Mutations in a minibinder against cilia- and flagella-associated protein 20

Target, cilia- and flagella-associated protein 20: MFKNTFQSGFLSVLYSIGSKPLQIWDKKVRNGHIKRITDNDIQSLVLEIEGTNVSTTYITCPADPKKTLGIKLPFLVMIIKNLKKYFTFEVQVLDDKNVRRRFRASNYQSTTRVKPFICTMPMRLDDGWNQIQFNLSDFTRRAYGTNYIETLRVQIHANCRIRRVYFSDRLYSEDELPAEFKLYLPVQNKAKQ

Starting minibinder, 63 residues: QSLEELRAEIEPFMESWGKFLSRRIREVFEEARRDGLSPREVLRKIAGLFKSMAQRFRQRFLQ

Modelled complex:
């Protein structure tokens, strides 16, 4: 989807506000839901993915299973709320040996396990809203000894609330980002002054 | 949605992205001096930054 475009700054793949937050995603739901709700902590719309079985309720992009993202930016950033339930996400990358490698992170995994085509690793979430940042070049190098080329697919499972998912050319602090990237929308508060 | 309400959303969006782009463009020129980037490479990086803003504008206002 993005392979033949100039890539610097950011590439946004999900933002919970707007008319079509799941435009490039497909969704699967079994004994759960995927819906947009107001989160009380931030007083704003977020996407909720909730289900009794983590593996059967999820969103995945691109929606078409025969297509790939082609995102070369090495940092995957997700703004996600911990629901104090099991949570998993997965990113599939292409390395310079032309091998597709999946990185799966979950909050119920205690150790990192590296297999030829999948690396599973623990992910710790603090209470409330989290900024999760993955250096995909670093993970690919550390797990497989190979160089990251591009991201092929992102898949996010129950249980979480999502504000934003994007790729970036480097990690940015909050004060470096455009105001719209802040968890709260401070421009709305300023307008009501 | 009235035009005044739309303007109240567009102006802060453009202002905050303008600040981000100005900072990043200065950084691209500093990188160019340090690493010997050609003018074409610099323009390519700047084009990518503007595409970042255009993507967000489309997603927020046109989708």
């Amino acid at each position: 989807m993005f392979k033949n475009t100039f890539q610097s700054g950011f590439l946004s793949v999900l933002y919970s506000i707007g008319s079509k937050p799941l435009q490039i995603w497909d969704k699967k739901v079994r004994n759960g839901h995927i819906k947009r709700i107001t989160d009380n902590d931030i007083q704003s719309l977020v996407l909720e993915i909730e289900g009794t079985n983590v593996s059967t309720t999820y969103i995945t992009c691109p929606a078409d299973p025969k297509k790939t993202l082609g995102i070369k930016l090495p940092f995957l950033v997700m703004i996600i709320k911990n629901l104090k339930k099991y949570f998993t996400f997965e990113v599939q990358v292409l390395d310079d040996k032309n091998v597709r490698r999946r990185f799966r992170a979950s909050n119920y995994q205690s150790t990192t396990r590296v297999k030829p085509f999948i690396c599973t690793m623990p992910m710790r979430l603090d209470d409330g809203w989290n900024q999760i940042q993955f250096n995909l070049s670093d993970f690919t190098r550390r797990a497989y000894g190979t160089n990251y080329i591009e991201t092929l697919r992102v898949q996010i499972h129950a249980n979480c609330r999502i504000r934003r998912v994007y790729f970036s050319d480097r990690l940015y602090s909050e004060d470096e980002l455009p105001a719209e990237f802040k968890l709260y929308l401070p421009v709305q508060n300023k307008a009501k002054q | 949605q009235s035009l005044e309400e739309l303007r109240a959303e567009i102006e802060p969006f453009m202002e905050s992205w303008g600040k981000f782009l100005s900072r990043r463009i200065r950084e691209v020129f500093e990188e160019a001096r340090r690493d010997g980037l050609s003018p074409r490479e610099v323009l390519r990086k700047i084009a990518g930054l503007f595409k970042s803003m255009a993507q967000r504008f489309r997603q927020r206002f046109l989708q």

The site joined two stretches of the target. Binder helix 1 lay against target Phe10, Tyr172, Pro178 and Phe181, a hydrophobic surface bordered by the charged Asp169, Arg170, Glu176 and Glu180. Helix 2 followed the loop and strand from target Phe6 to Tyr15, and the binder's tail reached target Ser19 and Gln23. All structures and outcomes here were computed, and none was verified by measurement. Each mutant was made from, and compared with, the best design up to that point, termed the baseline.

1. Q55K worsened predicted affinity for the target. Gln55, in binder helix 2, had packed against target Leu11 and Ser12 and hydrogen-bonded to the Ser12 backbone. The mutant could not be placed reliably on the target, suggesting that a neutral amide suited this strand better than a longer, charged side chain.

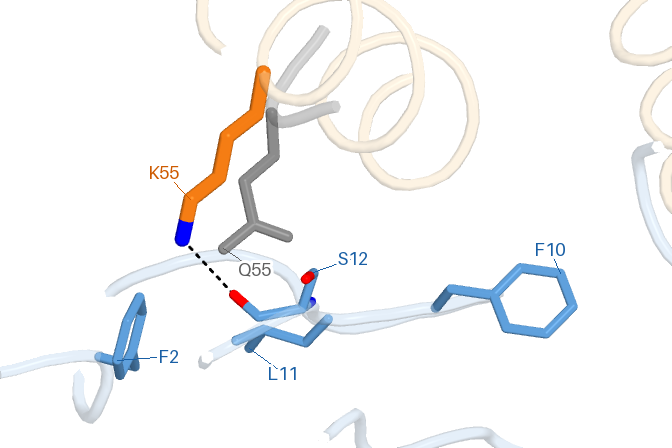
Q55K beside target Phe10, Leu11 and Ser12, with the old side chain gray, the new one orange and target residues blue. These views use one predicted model apiece and draw its polar contacts as dashes; the description keeps to bonds found in a majority of the models.

2. With R24V in place, predicted binding fell. Arg24, in binder helix 1, had formed a salt bridge with target Asp169 and both packed against and hydrogen-bonded to Tyr172, despite the like charge of Arg170 nearby. No dependable binding mode emerged with valine, probably because it lacked the reach and polar groups for those contacts.

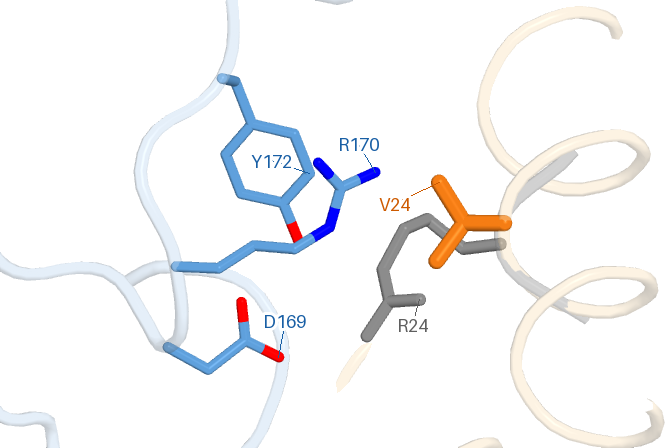
R24V with target Asp169, Arg170 and Tyr172.

3. Modelled engagement of the target by the K45I mutant waned. Lys45, in binder helix 2, had hydrogen-bonded to target Ser8 through its own backbone, and the mutant's placement was uncertain. Since isoleucine offered the same backbone groups, that contact did not explain the loss.

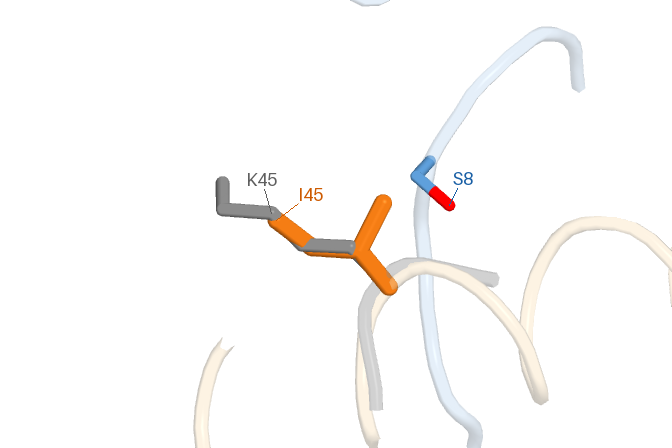
K45I near target Ser8, laid onto the baseline's pose.

4. R56V greatly improved predicted affinity, and this mutant became the baseline. Arg56, in binder helix 2, had packed against target Tyr15 and Glu180 and formed a salt bridge with the latter, but lay close to target Arg164. Valine instead rested on target Phe181. Binder Gln59 gained a hydrogen bond to target Arg164 and packing against Ser12, and binder Arg60 met target Tyr15, while some contacts with target Phe6 and Ser8 lapsed. Nonpolar packing and relief of charge repulsion probably outweighed the lost salt bridge.

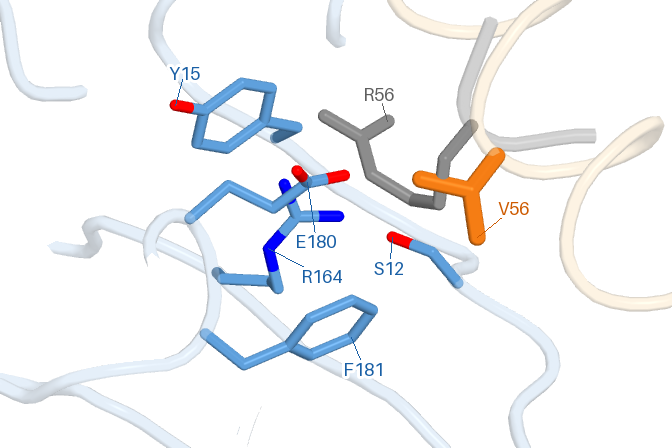
R56V among target Tyr15, Arg164, Glu180 and Phe181.

5. With F20D/S52A, predicted binding fell sharply, and the model found no reliable arrangement. Phe20, in binder helix 1, had lain against target Phe10, Tyr172 and Pro178, while Ser52, in helix 2, had touched target Gly9 and hydrogen-bonded to the Phe10 backbone. Either a carboxylate facing a hydrophobic patch or the missing hydroxyl could have been responsible.

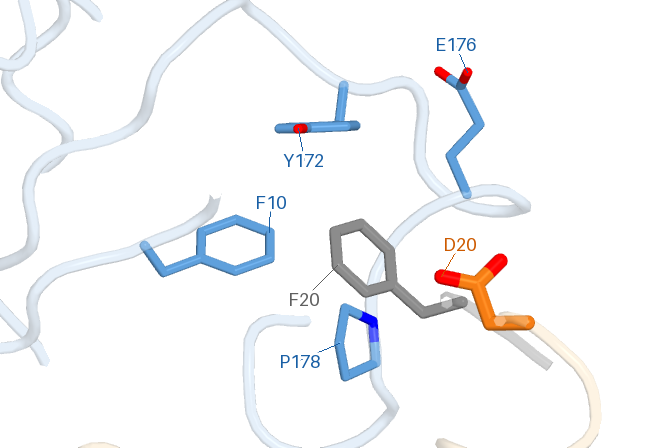
F20D laid onto the baseline's pose, with target Phe10, Tyr172 and Pro178.

6. Computed engagement by the F13D/E27A mutant weakened. In binder helix 1, Phe13 had packed against target Glu180, whereas aspartate set a like charge beside it. Ala27 gave up the salt bridge from binder Glu27 to target Arg170, though it also removed a repulsion with Glu176. Binder Arg24 lost its hydrogen bond to target Tyr172. Poorer charge pairing at either position was a plausible cause.

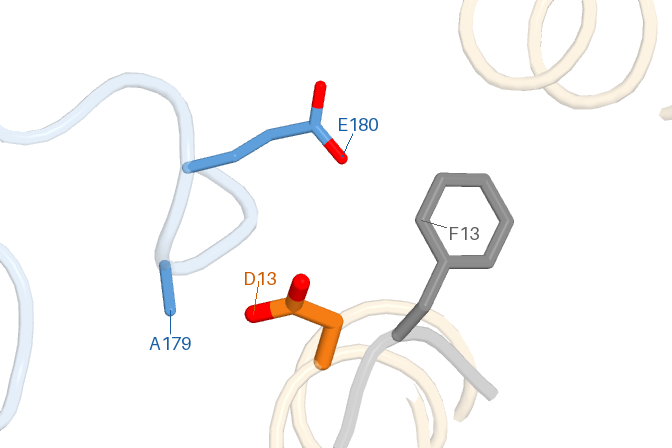
F13D beside target Ala179 and Glu180.

7. S52L/Q63R left predicted affinity far worse, with no trustworthy placement of the binder. Leucine could not reproduce the hydrogen bond from binder Ser52 to the target Phe10 backbone and may have crowded it. Arginine replaced the binder's terminal Gln63, which had packed against target Gln23 and bonded through its backbone to Ser19. The two effects could not be separated.

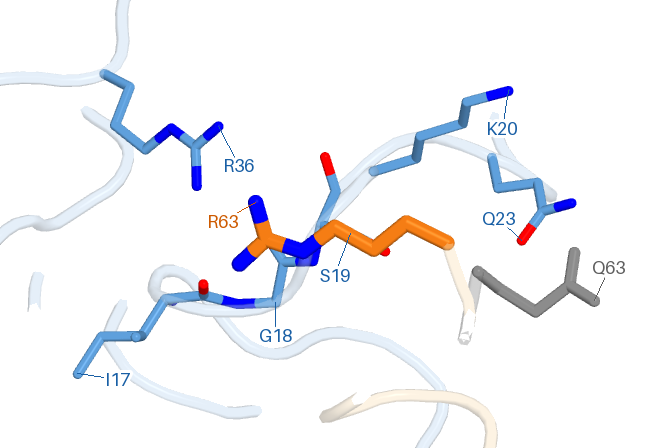
Q63R laid onto the baseline's pose, near target Ser19, Lys20 and Gln23.

8. With Q59S in place, modelled binding dropped steeply. Gln59, in binder helix 2, had hydrogen-bonded to target Arg164 and to both the backbone and side chain of Ser12, while packing against Ser12 and Tyr15. Serine only grazed target Tyr15, Gly18 and Ser19, and binder Gln55, Arg60 and Gln63 lost packing too. It was apparently too short for this polar network, and renewed bonds to target Ser8 did not compensate.

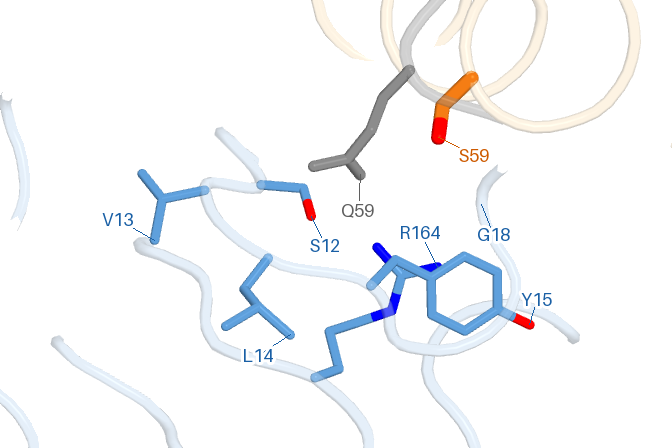
Q59S with target Ser12, Tyr15, Gly18 and Arg164.

9. Predicted engagement by the R44V mutant persisted about unchanged, and the baseline was kept. Valine packed against target Phe6 from binder helix 2, as arginine had, suggesting that this contact needed no positive charge.

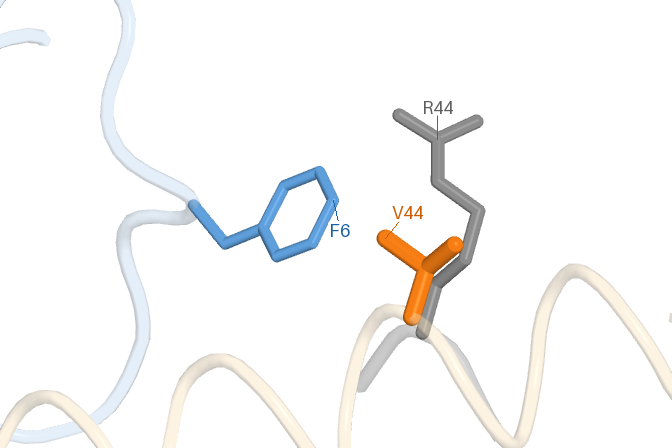
R44V beside target Phe6.

10. R44E/K51N greatly improved computed affinity, and both mutations joined R56V in the baseline. In binder helix 2, Glu44 kept the packing against target Phe6, and Asn51 hydrogen-bonded to the backbone of that residue, which Lys51 had only brushed. Binder Lys45 regained its bond to target Ser8, and binder Ala47 and Ser52 packed against target Phe6 and Phe10, respectively, although binder Trp17 left target Phe181. Helix 2 may have seated better along the loop, but neither mutation was tested alone.

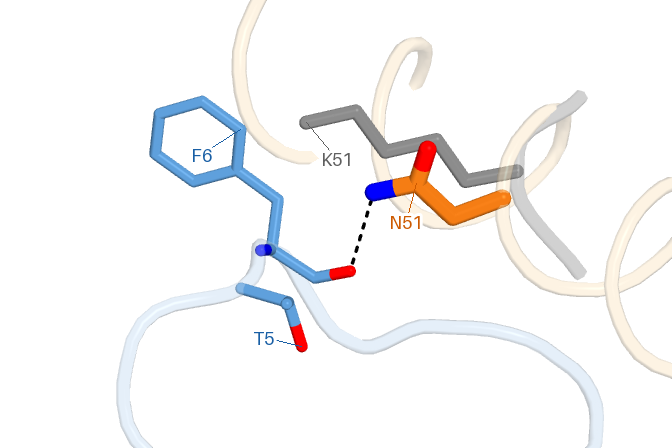
K51N with target Thr5 and Phe6.

11. With S52M/R60F, expected binding fell heavily. Binder Met52 packed against target Gly9 and Phe10 but lacked serine's hydrogen bond. Phe60, further along helix 2, lay against target Tyr15 as arginine had. Binder Gln59 lost its contacts with target Tyr15 and Arg164, so the nonpolar replacements appeared to cost more in polar bonding than they returned in packing.

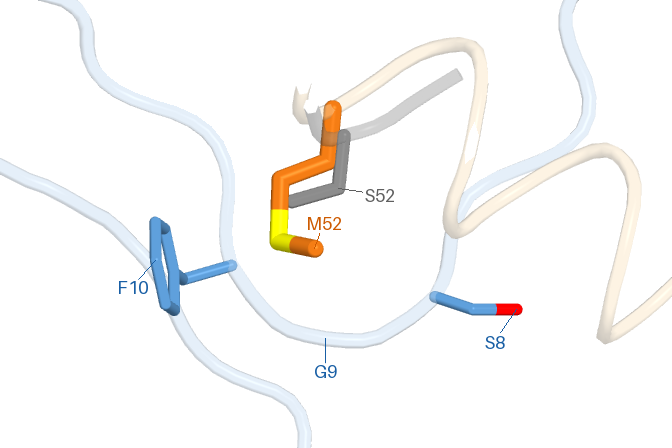
S52M beside target Ser8, Gly9 and Phe10.

12. Modelled engagement by the F13R/Q63N mutant held roughly steady, and neither mutation was retained. Binder Arg13 added a salt bridge to target Glu180, and binder Trp17 and Arg60 gained contacts with target Phe181 and Ile17, respectively. The shorter Asn63 lost the binder tail's hydrogen bonds to target Gln23 and the Lys20 backbone. Gains and losses may have cancelled.

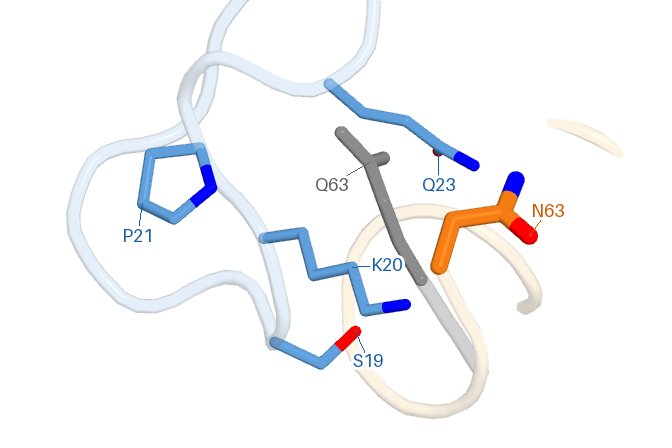
Q63N with target Ser19, Lys20 and Gln23.

13. V56Y/Q63H worsened predicted affinity. Binder Tyr56 reached target Phe10, Ser12 and Phe181, but binder Gln55 and Gln59 lost some contacts with target Leu11 and Ser12. Binder His63 merely packed against target Ser19, without the tail's hydrogen bonds. The tyrosine ring may have crowded its neighbours off the strand, although the tail could also have contributed.

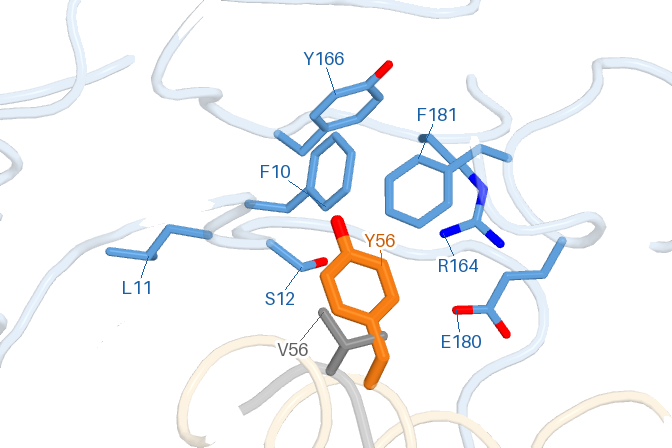
V56Y among target Phe10, Ser12, Arg164 and Phe181.

14. With V56I in place, computed binding stayed about level, and valine was kept. Isoleucine preserved the packing against target Glu180 and Phe181 and also reached Ser12. Binder Trp17 regained target Phe181, while binder Arg60 left target Tyr15. The site seemed to accept either branched aliphatic side chain.

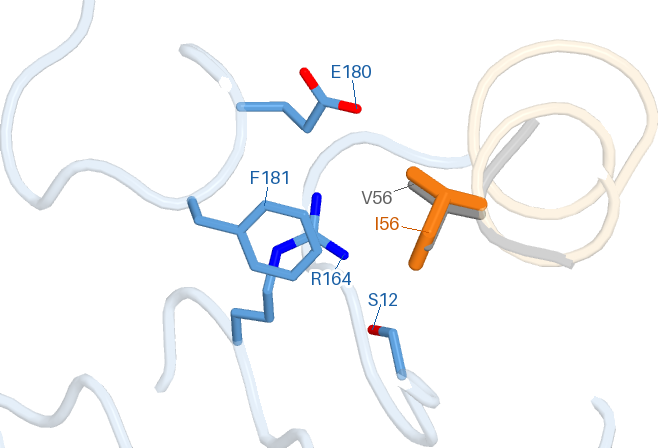
V56I with target Ser12, Glu180 and Phe181.

15. Predicted engagement by the S16V/S52Y mutant waned severely, and its position on the target was unresolved. Binder Ser16, in helix 1, and Ser52 had hydrogen-bonded to the backbones of target Ala179 and Phe10, respectively. Valine had no hydroxyl, and tyrosine was probably too large to sit so near the target backbone, but neither could be blamed individually.

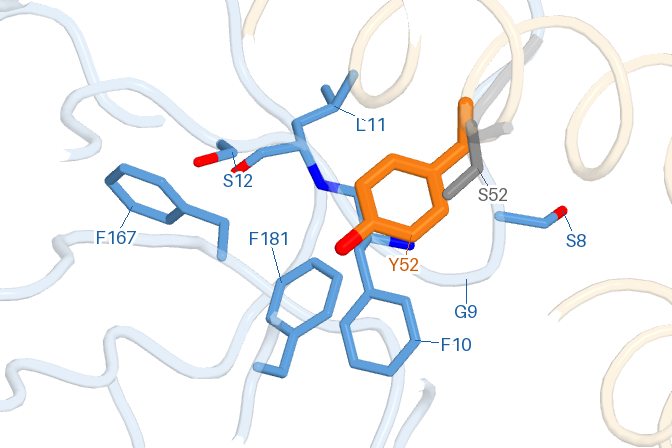
S52Y laid onto the baseline's pose, near target Gly9, Phe10 and Phe181.

16. V56S/Q59E made modelled affinity far worse. Binder Ser56 exchanged valine's packing for a hydrogen bond to target Glu180. Binder Glu59 formed a salt bridge with target Arg164 and still bonded to the Ser12 side chain but, lacking an amide donor, no longer to its backbone. The new polar contacts seemed poor substitutes for those removed.

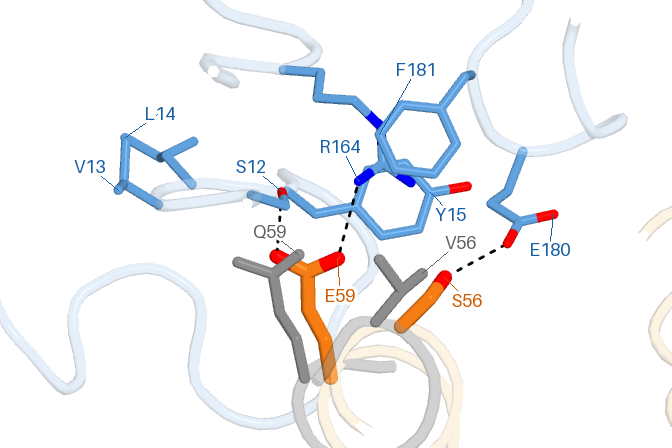
V56S/Q59E with target Ser12, Arg164, Glu180 and Phe181.

17. With K45R, predicted binding stayed essentially level, and lysine was retained. Binder Arg45 kept the backbone hydrogen bond to target Ser8, and binder Trp17 regained target Phe181. Set beside K45I, this suggested a preference for a long, basic side chain, for reasons the contacts did not reveal.

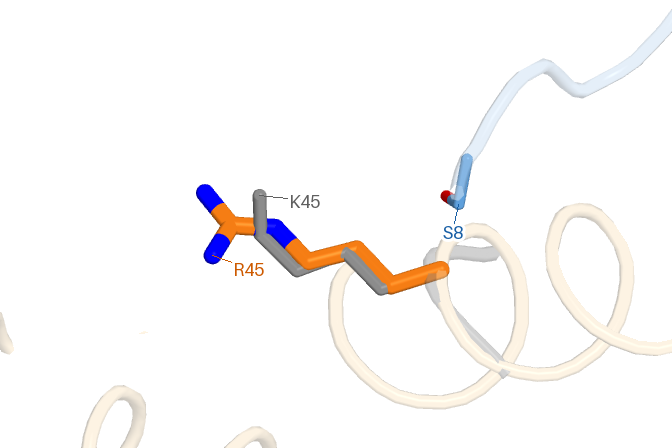
K45R beside target Ser8.

The best design overall carried R44E/K51N/R56V. It had a confidently modelled interface and was predicted to bind far better than the start.

Final sequence: QSLEELRAEIEPFMESWGKFLSRRIREVFEEARRDGLSPREVLEKIAGLFNSMAQVFRQRFLQ

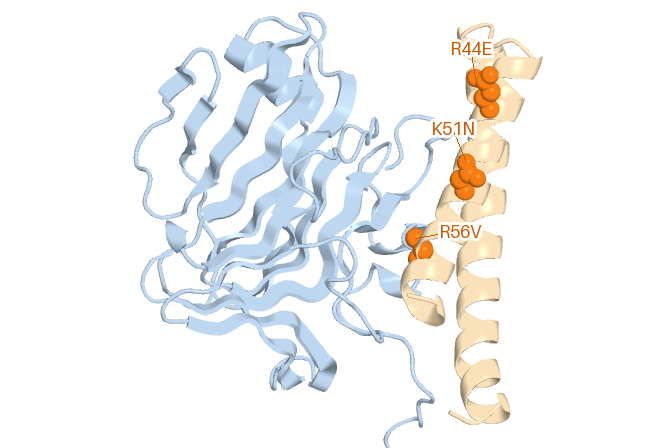
The final complex, with the target pale blue, the binder pale orange and the R44E/K51N/R56V side chains as orange spheres.

The predictions favored a helix 2 that met the target backbone with neutral polar side chains: Asn51, Ser52, Gln55 and Gln59. Single mutations supported both glutamines, especially Gln59. Asn51 arrived only with Glu44, and although every replacement of Ser52 fared far worse, each came with a second mutation. Binder position 56 was best served by valine or isoleucine against target Phe181, position 45 accepted lysine or arginine, and position 44 packed against target Phe6 whatever its charge.

On helix 1, the predictions favored binder Arg24 against target Asp169 and Tyr172 and, less directly, binder Phe20 on the hydrophobic patch. They argued against arginine at binder position 56, beside target Arg164, and against shortening binder Gln59. Paired mutations also cautioned against bulk at binder position 52, tyrosine or serine at 56, and aspartate at 13 or 20.